# Tuning a nanobody against a putative Planktothrix transposase

The starting design was a 124-residue nanobody (VHH) that lay against a putative transposase from Planktothrix, using framework residues as well as its CDR loops. The target sequence may represent just one domain of that protein.

Target: MKRQWEPEELIEQFTLTEAERTLLANKTGASRLGFAVLLKCFCQDAQFPVKKQEIPKSVISYIARQVEVSPSEWHHYSESFNFKESR

Starting nanobody: QVQLQESGGGLVQAGGSLRLSCAASGRTFSISMMGWFRQAPGKEREFVAAIGVSSGRTYDADSVKGRFAISRDNAKNTVYLQMNSLKPEDTAVYYCAAVERRYYGGRRTDETYWGQGTQVTVSS

Modelled complex:
């Protein structure tokens, strides 16, 4: 995933849909933020992160604002992105 | 408008195998990614596996690494989840998801579509 995102790019690519917001209805805190980040990373085929730290703070902050969770909760989310790339 | 239909769920004994299918219909030419999520009773929905349509790259969650494999057929309208060495912890409703990538006036938008889910139950 690229490290720098312009505000227009964040809006275009990291805005939660209504369907995605429905999936979050029963989640709070770190699990709410973590799952929201996971959903938007699913949309980023060529940039799907391997590790939690590969996700830029600007992306985390933008998603956190949408789900009304402090960006600091990202540090408490258990890692569920241990992916391997294969072709 | 993309519609997703899961199939292949059922009851299986621990150590067994199942193959889930997800058929996409409607505006399928703009699908960029497909994958699987699951939700066990009383638990949060979690990522299982994904495949990039153009790249062919696959991604697996740690909890299923080495046991589950996602693939896509030659028609590229259907993805499969081969589930081997099943454990009772794999019991969940499995949901297919697809990302449609669209361009309007040079702007890219992504929209995620979900299937209705198929039940997988692994007995000990």
């Amino acid at each position: 995933m690229k490290r720098q995102w312009e505000p227009e790019e964040l809006i275009e690519q990291f805005t939660l849909t209504e369907a995605e917001r429905t999936l979050l209805a029963n989640k709070t805190g770190a699990s709410r933020l973590g799952f929201a980040v996971l959903l938007k990373c699913f949309c980023q085929d060529a940039q799907f992160p391997v590790k939690k730290q590969e996700i830029p703070k600007s992306v985390i902050s933008y998603i956190a604002r949408q789900v009304e969770v402090s960006p600091s909760e990202w540090h408490h989310y258990s890692e569920s992105f241990n992916f391997k790339e294969s072709r | 408008q993309v519609q997703l239909q899961e199939s292949g769920g059922g009851l299986v004994q621990a150590g067994g195998s199942l193959r889930l299918s997800c058929a996409a219909s409607g505006r399928t030419f703009s699908i960029s990614m497909m994958g699987w999520f699951r939700q066990a009773p009383g638990k949060e929905r979690e990522f299982v596996a994904a495949i990039g349509v153009s790249s062919g790259r696959t991604y697996d969650a740690d909890s299923v690494k080495g046991r589950f494999a996602i693939s896509r057929d030659n028609a590229k309208n259907t993805v499969y989840l081969q589930m081997n060495s099943l454990k009772p912890e794999d019991t969940a409703v499995y949901y297919c998801a697809a990302v449609e990538r669209r361009y309007y006036g040079g702007r890219r938008t992504d929209e995620t579509y979900w299937g209705q889910g198929t039940q997988v139950t692994v007995s000990s």

Residues are numbered sequentially along each chain, without an antibody numbering scheme. All structures and binding effects here were predicted by computer, and none was measured.

The nanobody's Phe37, Ala50, Ala97 and Val99 gathered around Phe42 on a target helix, while its Phe47 and Trp114 covered hydrophobic side chains nearby. CDR1 touched target Asp45, CDR2 ran alongside the target's C-terminal loop, and CDR3 reached target Glu12, Gln13 and Cys43. Each mutant was built on the best design so far, the baseline, and replaced it only if predicted to bind better.

## p.Tyr59Phe and p.Thr112Ile

Tyr59 in CDR2 rested on target Phe48, and Thr112 in CDR3 only grazed target Glu20 and Cys43. The binder bearing both substitutions was predicted to outperform the starting design and became the baseline.

Phe59 now met target Phe83 as well as Phe48, and Ile112 lay against target Phe42 and Cys43, with some reshuffling of framework contacts. Each substitution removed a hydroxyl beside a hydrophobic surface, plausibly making burial easier, but their contributions could not be separated.

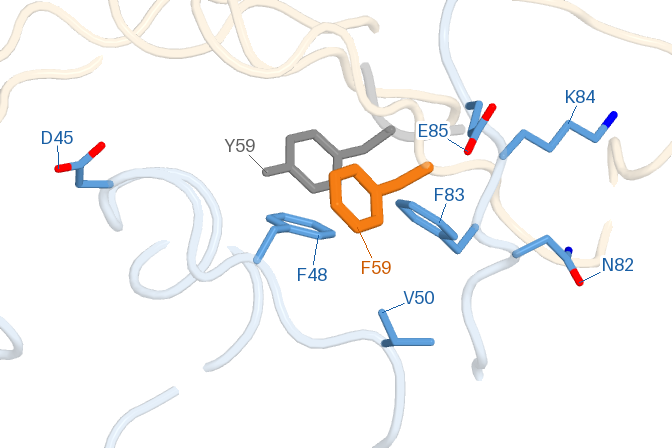
Close-up of p.Tyr59Phe near target Phe48 and Phe83, with the old side chain in gray, the new one in orange and target residues in blue. Here and below, any dashes link polar atoms that lie close in one sampled model; some don't hold up in repeat predictions, and the text doesn't count them.

## p.Val99Tyr and p.Arg107Lys

In CDR3, Val99 sat against target Phe42 and Cys43, and Arg107 formed a salt bridge with target Glu12. Set against the baseline, this mutant's predicted binding was far inferior.

No reliable pose emerged, so new contacts could not be assigned. Lysine kept the positive charge, making the bulky tyrosine the more natural suspect, though the pair left that unproven.

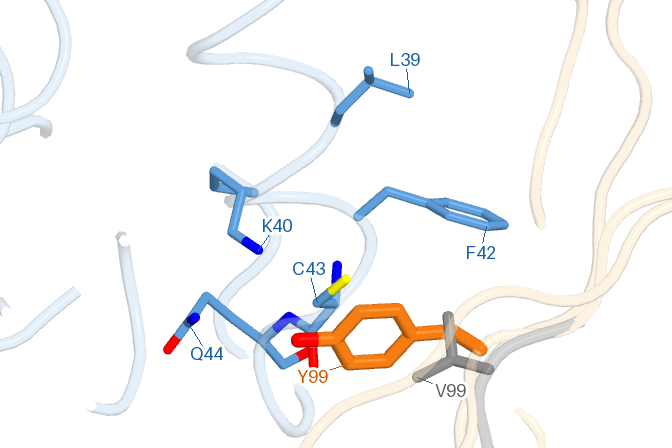
Close-up of p.Val99Tyr near target Leu39, Phe42 and Cys43, with the mutant laid onto the earlier design's pose.

## p.Val99Ile

Here the same valine, on target Phe42 and Cys43, grew by a single methylene group. The mutant was modelled as a much weaker binder than the baseline.

Again it could not be placed with confidence. Since isoleucine preserved both hydrophobicity and beta branching, the likeliest explanation was that valine already filled the available space.

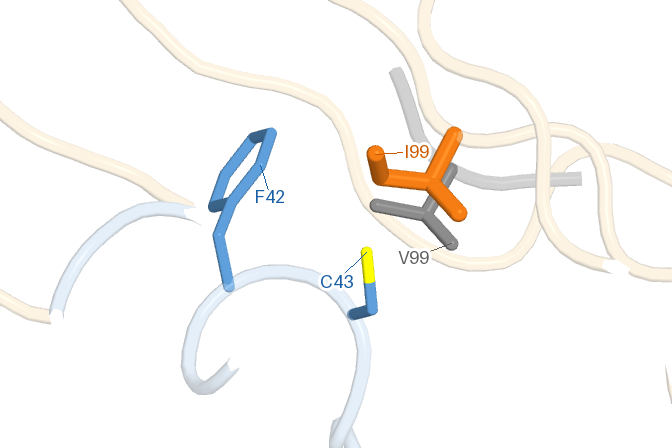
Close-up of p.Val99Ile beside target Phe42 and Cys43.

## p.Asp110Pro

Asp110 in CDR3 leaned on target Cys43. With proline there, the prediction was for improved binding, and this mutant became the baseline.

Pro110 kept that contact. Elsewhere, binder Phe47 regained a contact with target Phe83, and binder Thr58 shifted its backbone hydrogen bond from target Lys84 to Ser86. Proline may have steadied the loop in this particular background, but the local contacts did not explain the gain.

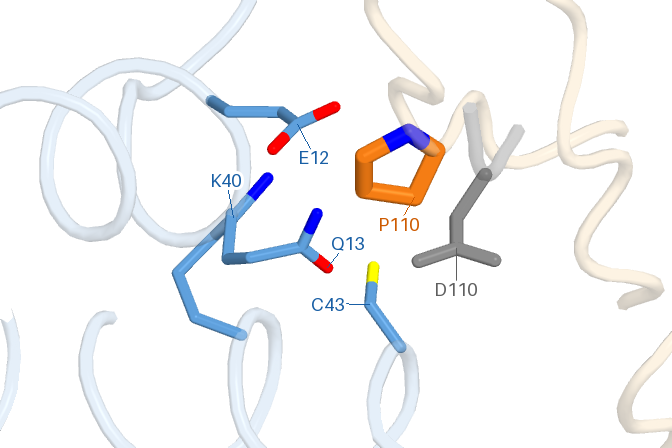
Close-up of p.Asp110Pro near target Glu12, Gln13 and Cys43.

## p.Val99Thr

This substitution exchanged a methyl for a hydroxyl where binder Val99 met target Phe42 and Cys43. The modelled complex weakened as a result.

Thr99 kept both contacts and added a hydrogen bond to the backbone of target Phe42. That bond probably failed to repay the cost of burying a polar group, so the site appeared to need valine's chemistry as well as its size.

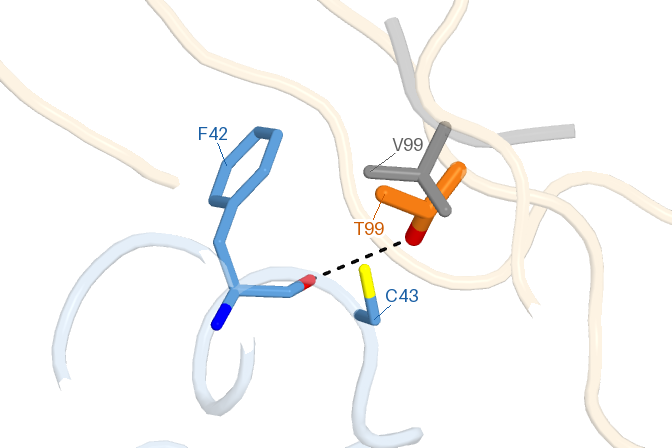
Close-up of p.Val99Thr beside target Phe42 and Cys43.

## p.Thr58Leu and p.Pro110Leu

Thr58 in CDR2 made a backbone hydrogen bond with target Ser86, while Pro110 touched target Cys43. Together, the two leucines were predicted to be highly detrimental to binding.

The nanobody adopted a different pose. Leu58 merely brushed target Arg87, and Leu110 contacted target Leu39 and Cys43, with a backbone hydrogen bond to Glu20. Either larger side chain might have disturbed the original fit.

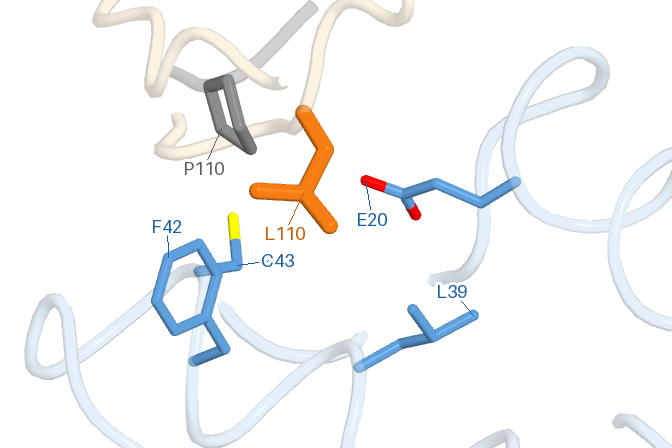
Close-up of p.Pro110Leu near target Glu20, Leu39 and Cys43, with the old binder laid onto the new pose.

## p.Met33Ser

Met33 in CDR1 stretched across target Phe42, Asp45 and Phe48. The binder bearing serine outperformed the baseline in the prediction and took its place.

Ser33 hydrogen-bonded to the backbone of target Phe42, kept touching Phe42 and Asp45, and reached Ala46. Binder Ala50 gained a contact with target Phe48. A small polar side chain probably let the nanobody settle closer where the target helix gave way to a loop.

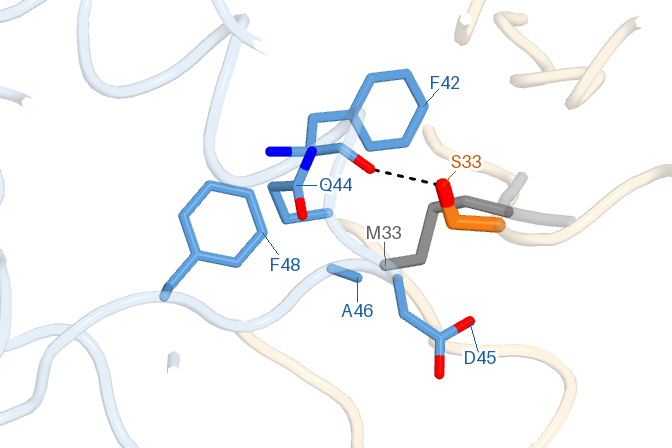
Close-up of p.Met33Ser among target Phe42, Asp45, Ala46 and Phe48.

## p.Thr109Arg

Thr109 in CDR3 lay against target Glu12. The arginine mutant's computed binding was about the same as the baseline's, so it was not kept.

Arg109 only skimmed target Ile11, Glu12 and Gln13. Placing a positive charge near a glutamate produced no salt bridge, perhaps because the long side chain remained mostly in solvent.

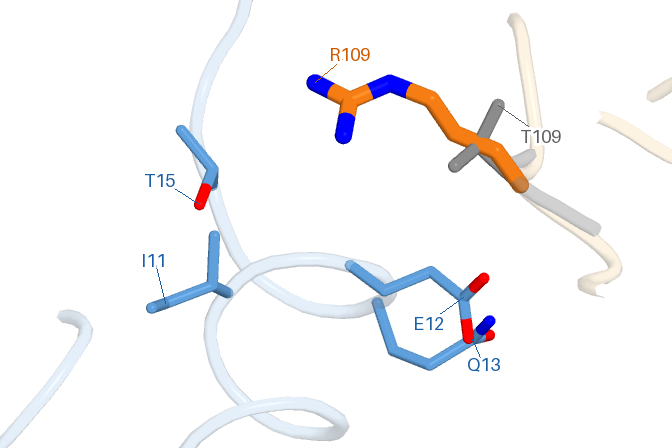
Close-up of p.Thr109Arg near target Ile11, Glu12 and Gln13.

## p.Arg108Asn

The neighbouring Arg108 used its backbone to hydrogen-bond with target Glu12 and Gln13. With asparagine, the nanobody was predicted to bind neither appreciably more strongly nor more weakly.

Both backbone bonds survived. Main-chain groups remained available after the swap, which likely explained why the arginine's length and charge were not missed.

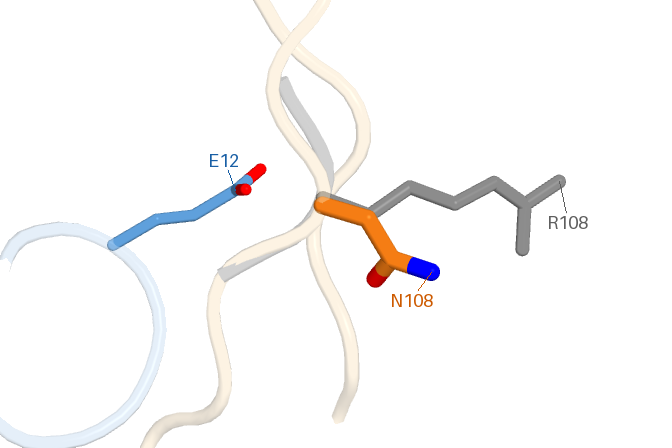
Close-up of p.Arg108Asn beside target Glu12.

## p.Met34Asp and p.Thr109Arg

Met34 in CDR1 had only a glancing contact with target Phe42, and Thr109 rested on target Glu12. The prediction was for essentially unchanged binding.

Asp34 remained marginal to the interface, and Arg109 lay against target Glu12, again without a salt bridge. The methionine normally points into a nanobody's core, however, so a charge there could carry a folding cost that this comparison did not address.

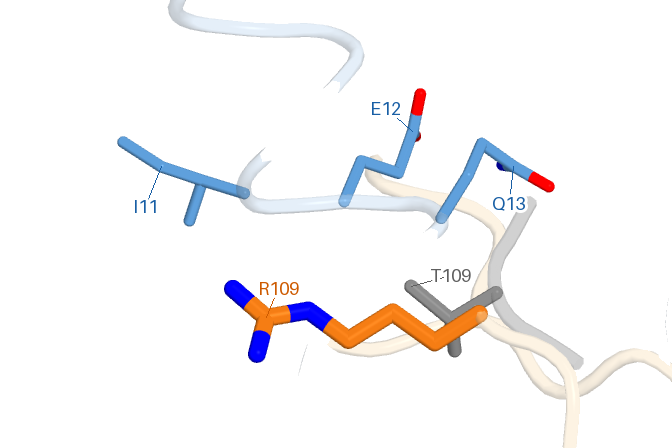
Close-up of p.Thr109Arg near target Ile11, Glu12 and Gln13.

## p.Arg57Phe and p.Pro110Val

Arg57 in CDR2 formed a salt bridge with target Glu85, and Pro110 touched target Gln13 and Cys43. With both replaced, the modelled complex weakened greatly.

Phe57 contacted target Phe83 and Glu85 but could not pair with the charge. Val110 retained only target Cys43, and binder Arg108 lost its backbone bond to target Gln13. The missing salt bridge was a plausible cause, although the change in CDR3 may have contributed.

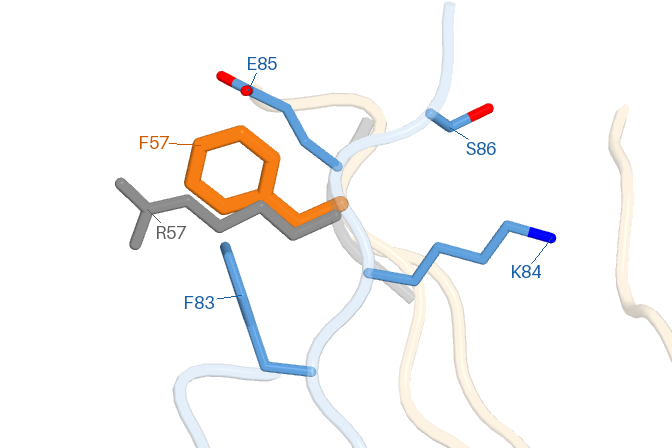
Close-up of p.Arg57Phe near target Phe83, Glu85 and Ser86.

## p.Arg108Ala

This substitution cut binder Arg108, whose backbone bonded to target Glu12 and Gln13, down to a methyl side chain. It was predicted to be roughly neutral for binding.

Ala108 kept the bond to target Gln13 but lost the one to Glu12. Together with the asparagine mutant, this suggested that the side chain contributed little.

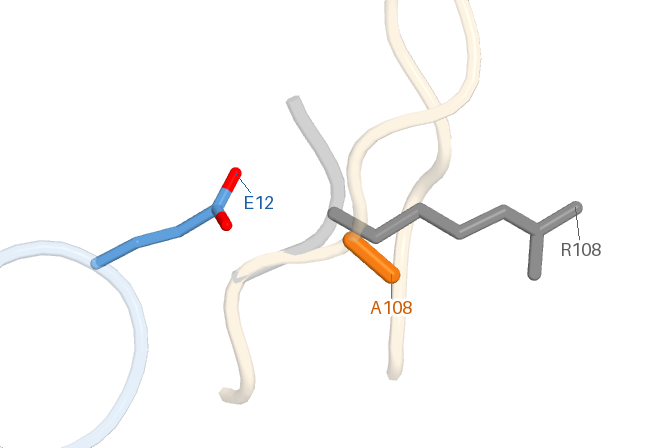
Close-up of p.Arg108Ala beside target Glu12.

## p.Ser33Gln and p.Gly35Ala

In CDR1, Ser33 bonded to the backbone of target Phe42 and nestled against Asp45 and Ala46, while Gly35 scarcely reached Phe42. The double mutant was predicted to underperform the baseline by a wide margin.

Gln33 hydrogen-bonded to the backbones of target Phe42 and Gln44 but gave up the packing with Asp45 and Ala46, and Ala35 now pressed on Phe42. Added bulk at either position may have spoiled a close fit, despite the extra hydrogen bond.

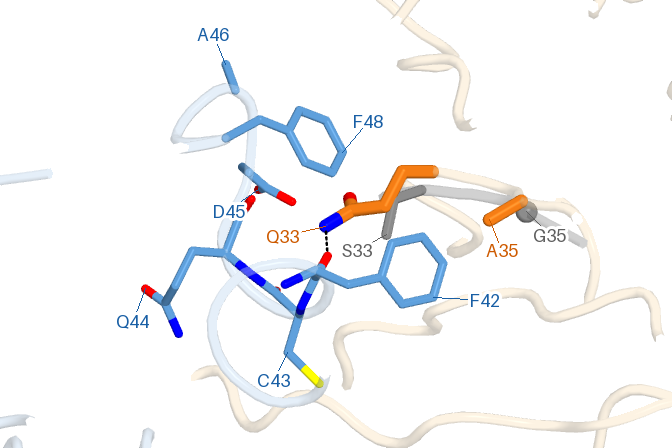
Close-up of p.Ser33Gln and p.Gly35Ala near target Phe42, Gln44, Asp45 and Ala46.

## p.Glu100Ala

Glu100 in CDR3 had no persistent contact with the target. The alanine mutant's predicted binding was practically indistinguishable from the baseline's.

Ala100 made no lasting contact either. Although adjacent to the sensitive Val99, this side chain apparently faced away from the interface.

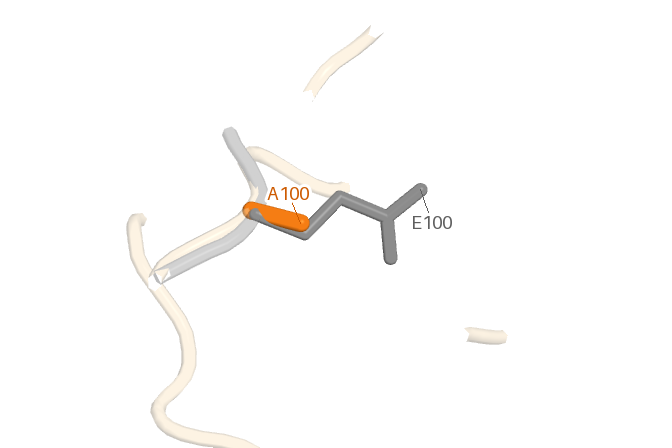
Close-up of p.Glu100Ala, with no target residue near enough to be drawn.

## p.Ser33Leu and p.Thr58Ser

Binder Ser33 was tucked against target Phe42, Asp45 and Ala46, whereas Thr58 by now only brushed target Lys84 and Ser86. This mutant was expected to be a far weaker binder than the baseline.

Leu33 touched only target Phe42 and could not make serine's hydrogen bond, and binder Ala50 lost target Phe48. Ser58 stayed peripheral. The leucine therefore looked the likelier cause, though it was not tested alone.

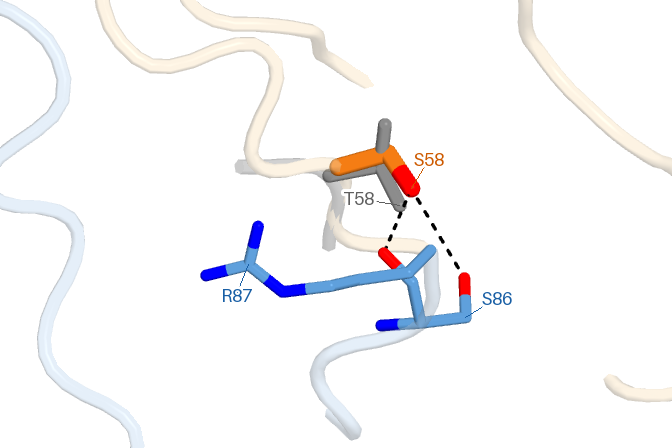
Close-up of p.Thr58Ser near target Ser86 and Arg87.

## p.Phe29Tyr and p.Pro110Asp

Phe29 in CDR1 made no sustained target contact, and Pro110, lying on target Gln13 and Cys43, was returned to its original aspartate. Predicted binding was about unchanged.

Tyr29 stayed off the interface and Asp110 kept target Cys43. Nearby polar contacts rearranged, with binder Arg101 gaining a salt bridge to target Asp45. That may have compensated for losing proline, whose earlier advantage seemed to depend on the surrounding sequence.

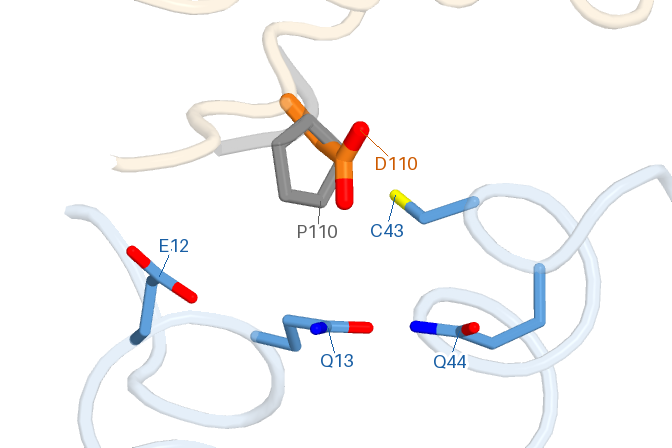
Close-up of p.Pro110Asp near target Glu12, Gln13 and Cys43.

## p.Ser54Tyr and p.Arg101Leu

Ser54 in CDR2 had no stable partner on the target, while Arg101 in CDR3 hydrogen-bonded to target Gln13 and the backbone of Cys43. With both substitutions, the modelled complex held about as well as before.

Tyr54 lay against target Asp45 and bonded to it through its own backbone, whereas Leu101 fell out of contact. A gain may have offset a loss, or neither position mattered much.

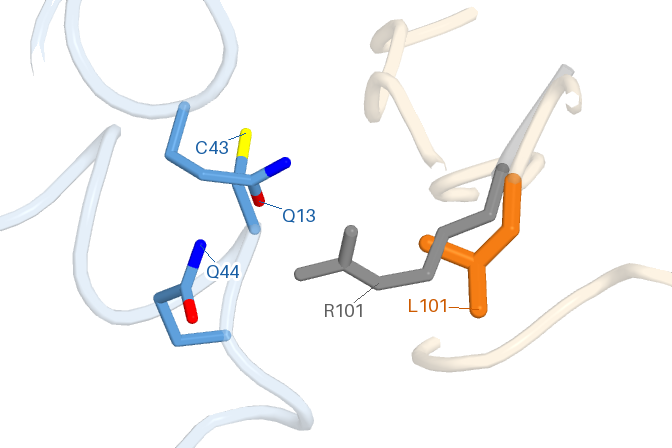
Close-up of p.Arg101Leu near target Gln13, Cys43 and Gln44.

## p.Ser33Phe

This time binder Ser33, bonded to the backbone of target Phe42 and touching Asp45 and Ala46, was replaced on its own. Phenylalanine was predicted to be severely detrimental to binding.

Phe33 contacted target Phe42, Asp45 and Phe48, much as methionine had, without the hydrogen bond. In the framework, binder Phe37 lost target Leu39, and binder Glu44 lost target Asn26 and Lys27. The ring probably wedged the surfaces apart, consistent with the other large residues tried here.

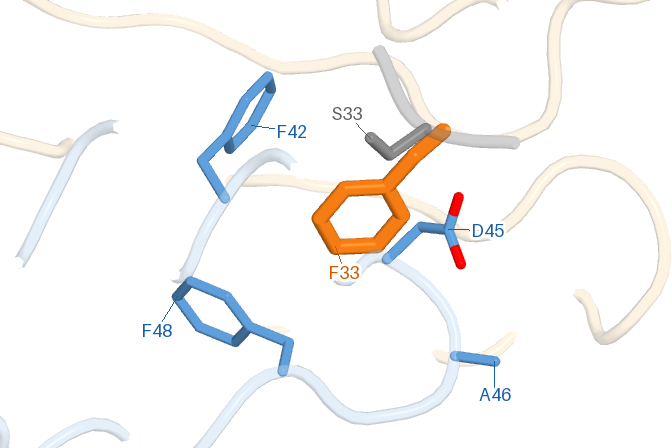
Close-up of p.Ser33Phe among target Phe42, Asp45, Ala46 and Phe48.

## p.Ile51Tyr and p.Ala97Val

Ile51 in CDR2 just grazed target Ala46, and Ala97 at the base of CDR3 abutted target Phe42. The binder bearing both substitutions fell far short of the baseline in predicted binding.

Tyr51 reached target Ser86 and Val97 stayed on target Phe42, but binder Phe37 and Ile112 both lost touch with that ring. Valine may have crowded them out, although an effect of the tyrosine could not be excluded.

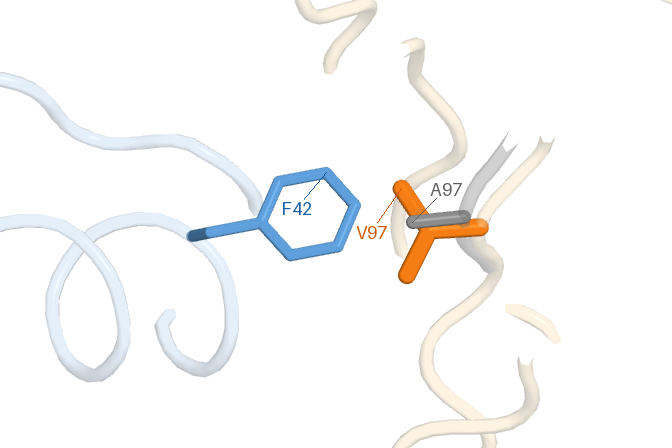
Close-up of p.Ala97Val beside target Phe42.

## The final design and what the target favored

The best design carried p.Met33Ser, p.Tyr59Phe, p.Asp110Pro and p.Thr112Ile. It had a confidently modelled interface and was predicted to bind far better than the start.

Final nanobody: QVQLQESGGGLVQAGGSLRLSCAASGRTFSISSMGWFRQAPGKEREFVAAIGVSSGRTFDADSVKGRFAISRDNAKNTVYLQMNSLKPEDTAVYYCAAVERRYYGGRRTPEIYWGQGTQVTVSS

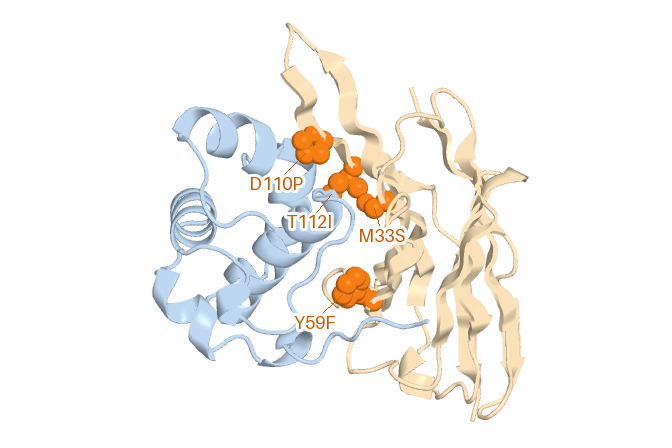
The final complex, with the target in pale blue, the binder in pale orange and side chains that differ from the start as orange spheres.

Above all, the predictions favored a snug fit around target Phe42 and Cys43. Binder position 99 wanted valine, small and nonpolar, and position 33 did best with serine, small and able to bond to the target backbone. Binder Phe37, Ala50, Ala97 and Ile112 completed the enclosure, while Phe47 and Phe59 covered the aromatic patch formed by target Phe48 and Phe83. The hydrophobic residues at 59 and 112 were favored as a pair.

Toward the edges, the predictions supported keeping binder Arg57 opposite target Glu85, though it was never changed alone. Proline or aspartate served at binder position 110, while positions 100, 108 and 109 tolerated the substitutions tried without gaining from them.

The main thing to avoid was extra bulk around target Phe42, most clearly at binder positions 33 and 99 and possibly at 35 and 97. Burying a hydroxyl at 99 was also disfavored, since in these predictions a new hydrogen bond did not make up for a poorly matched side chain.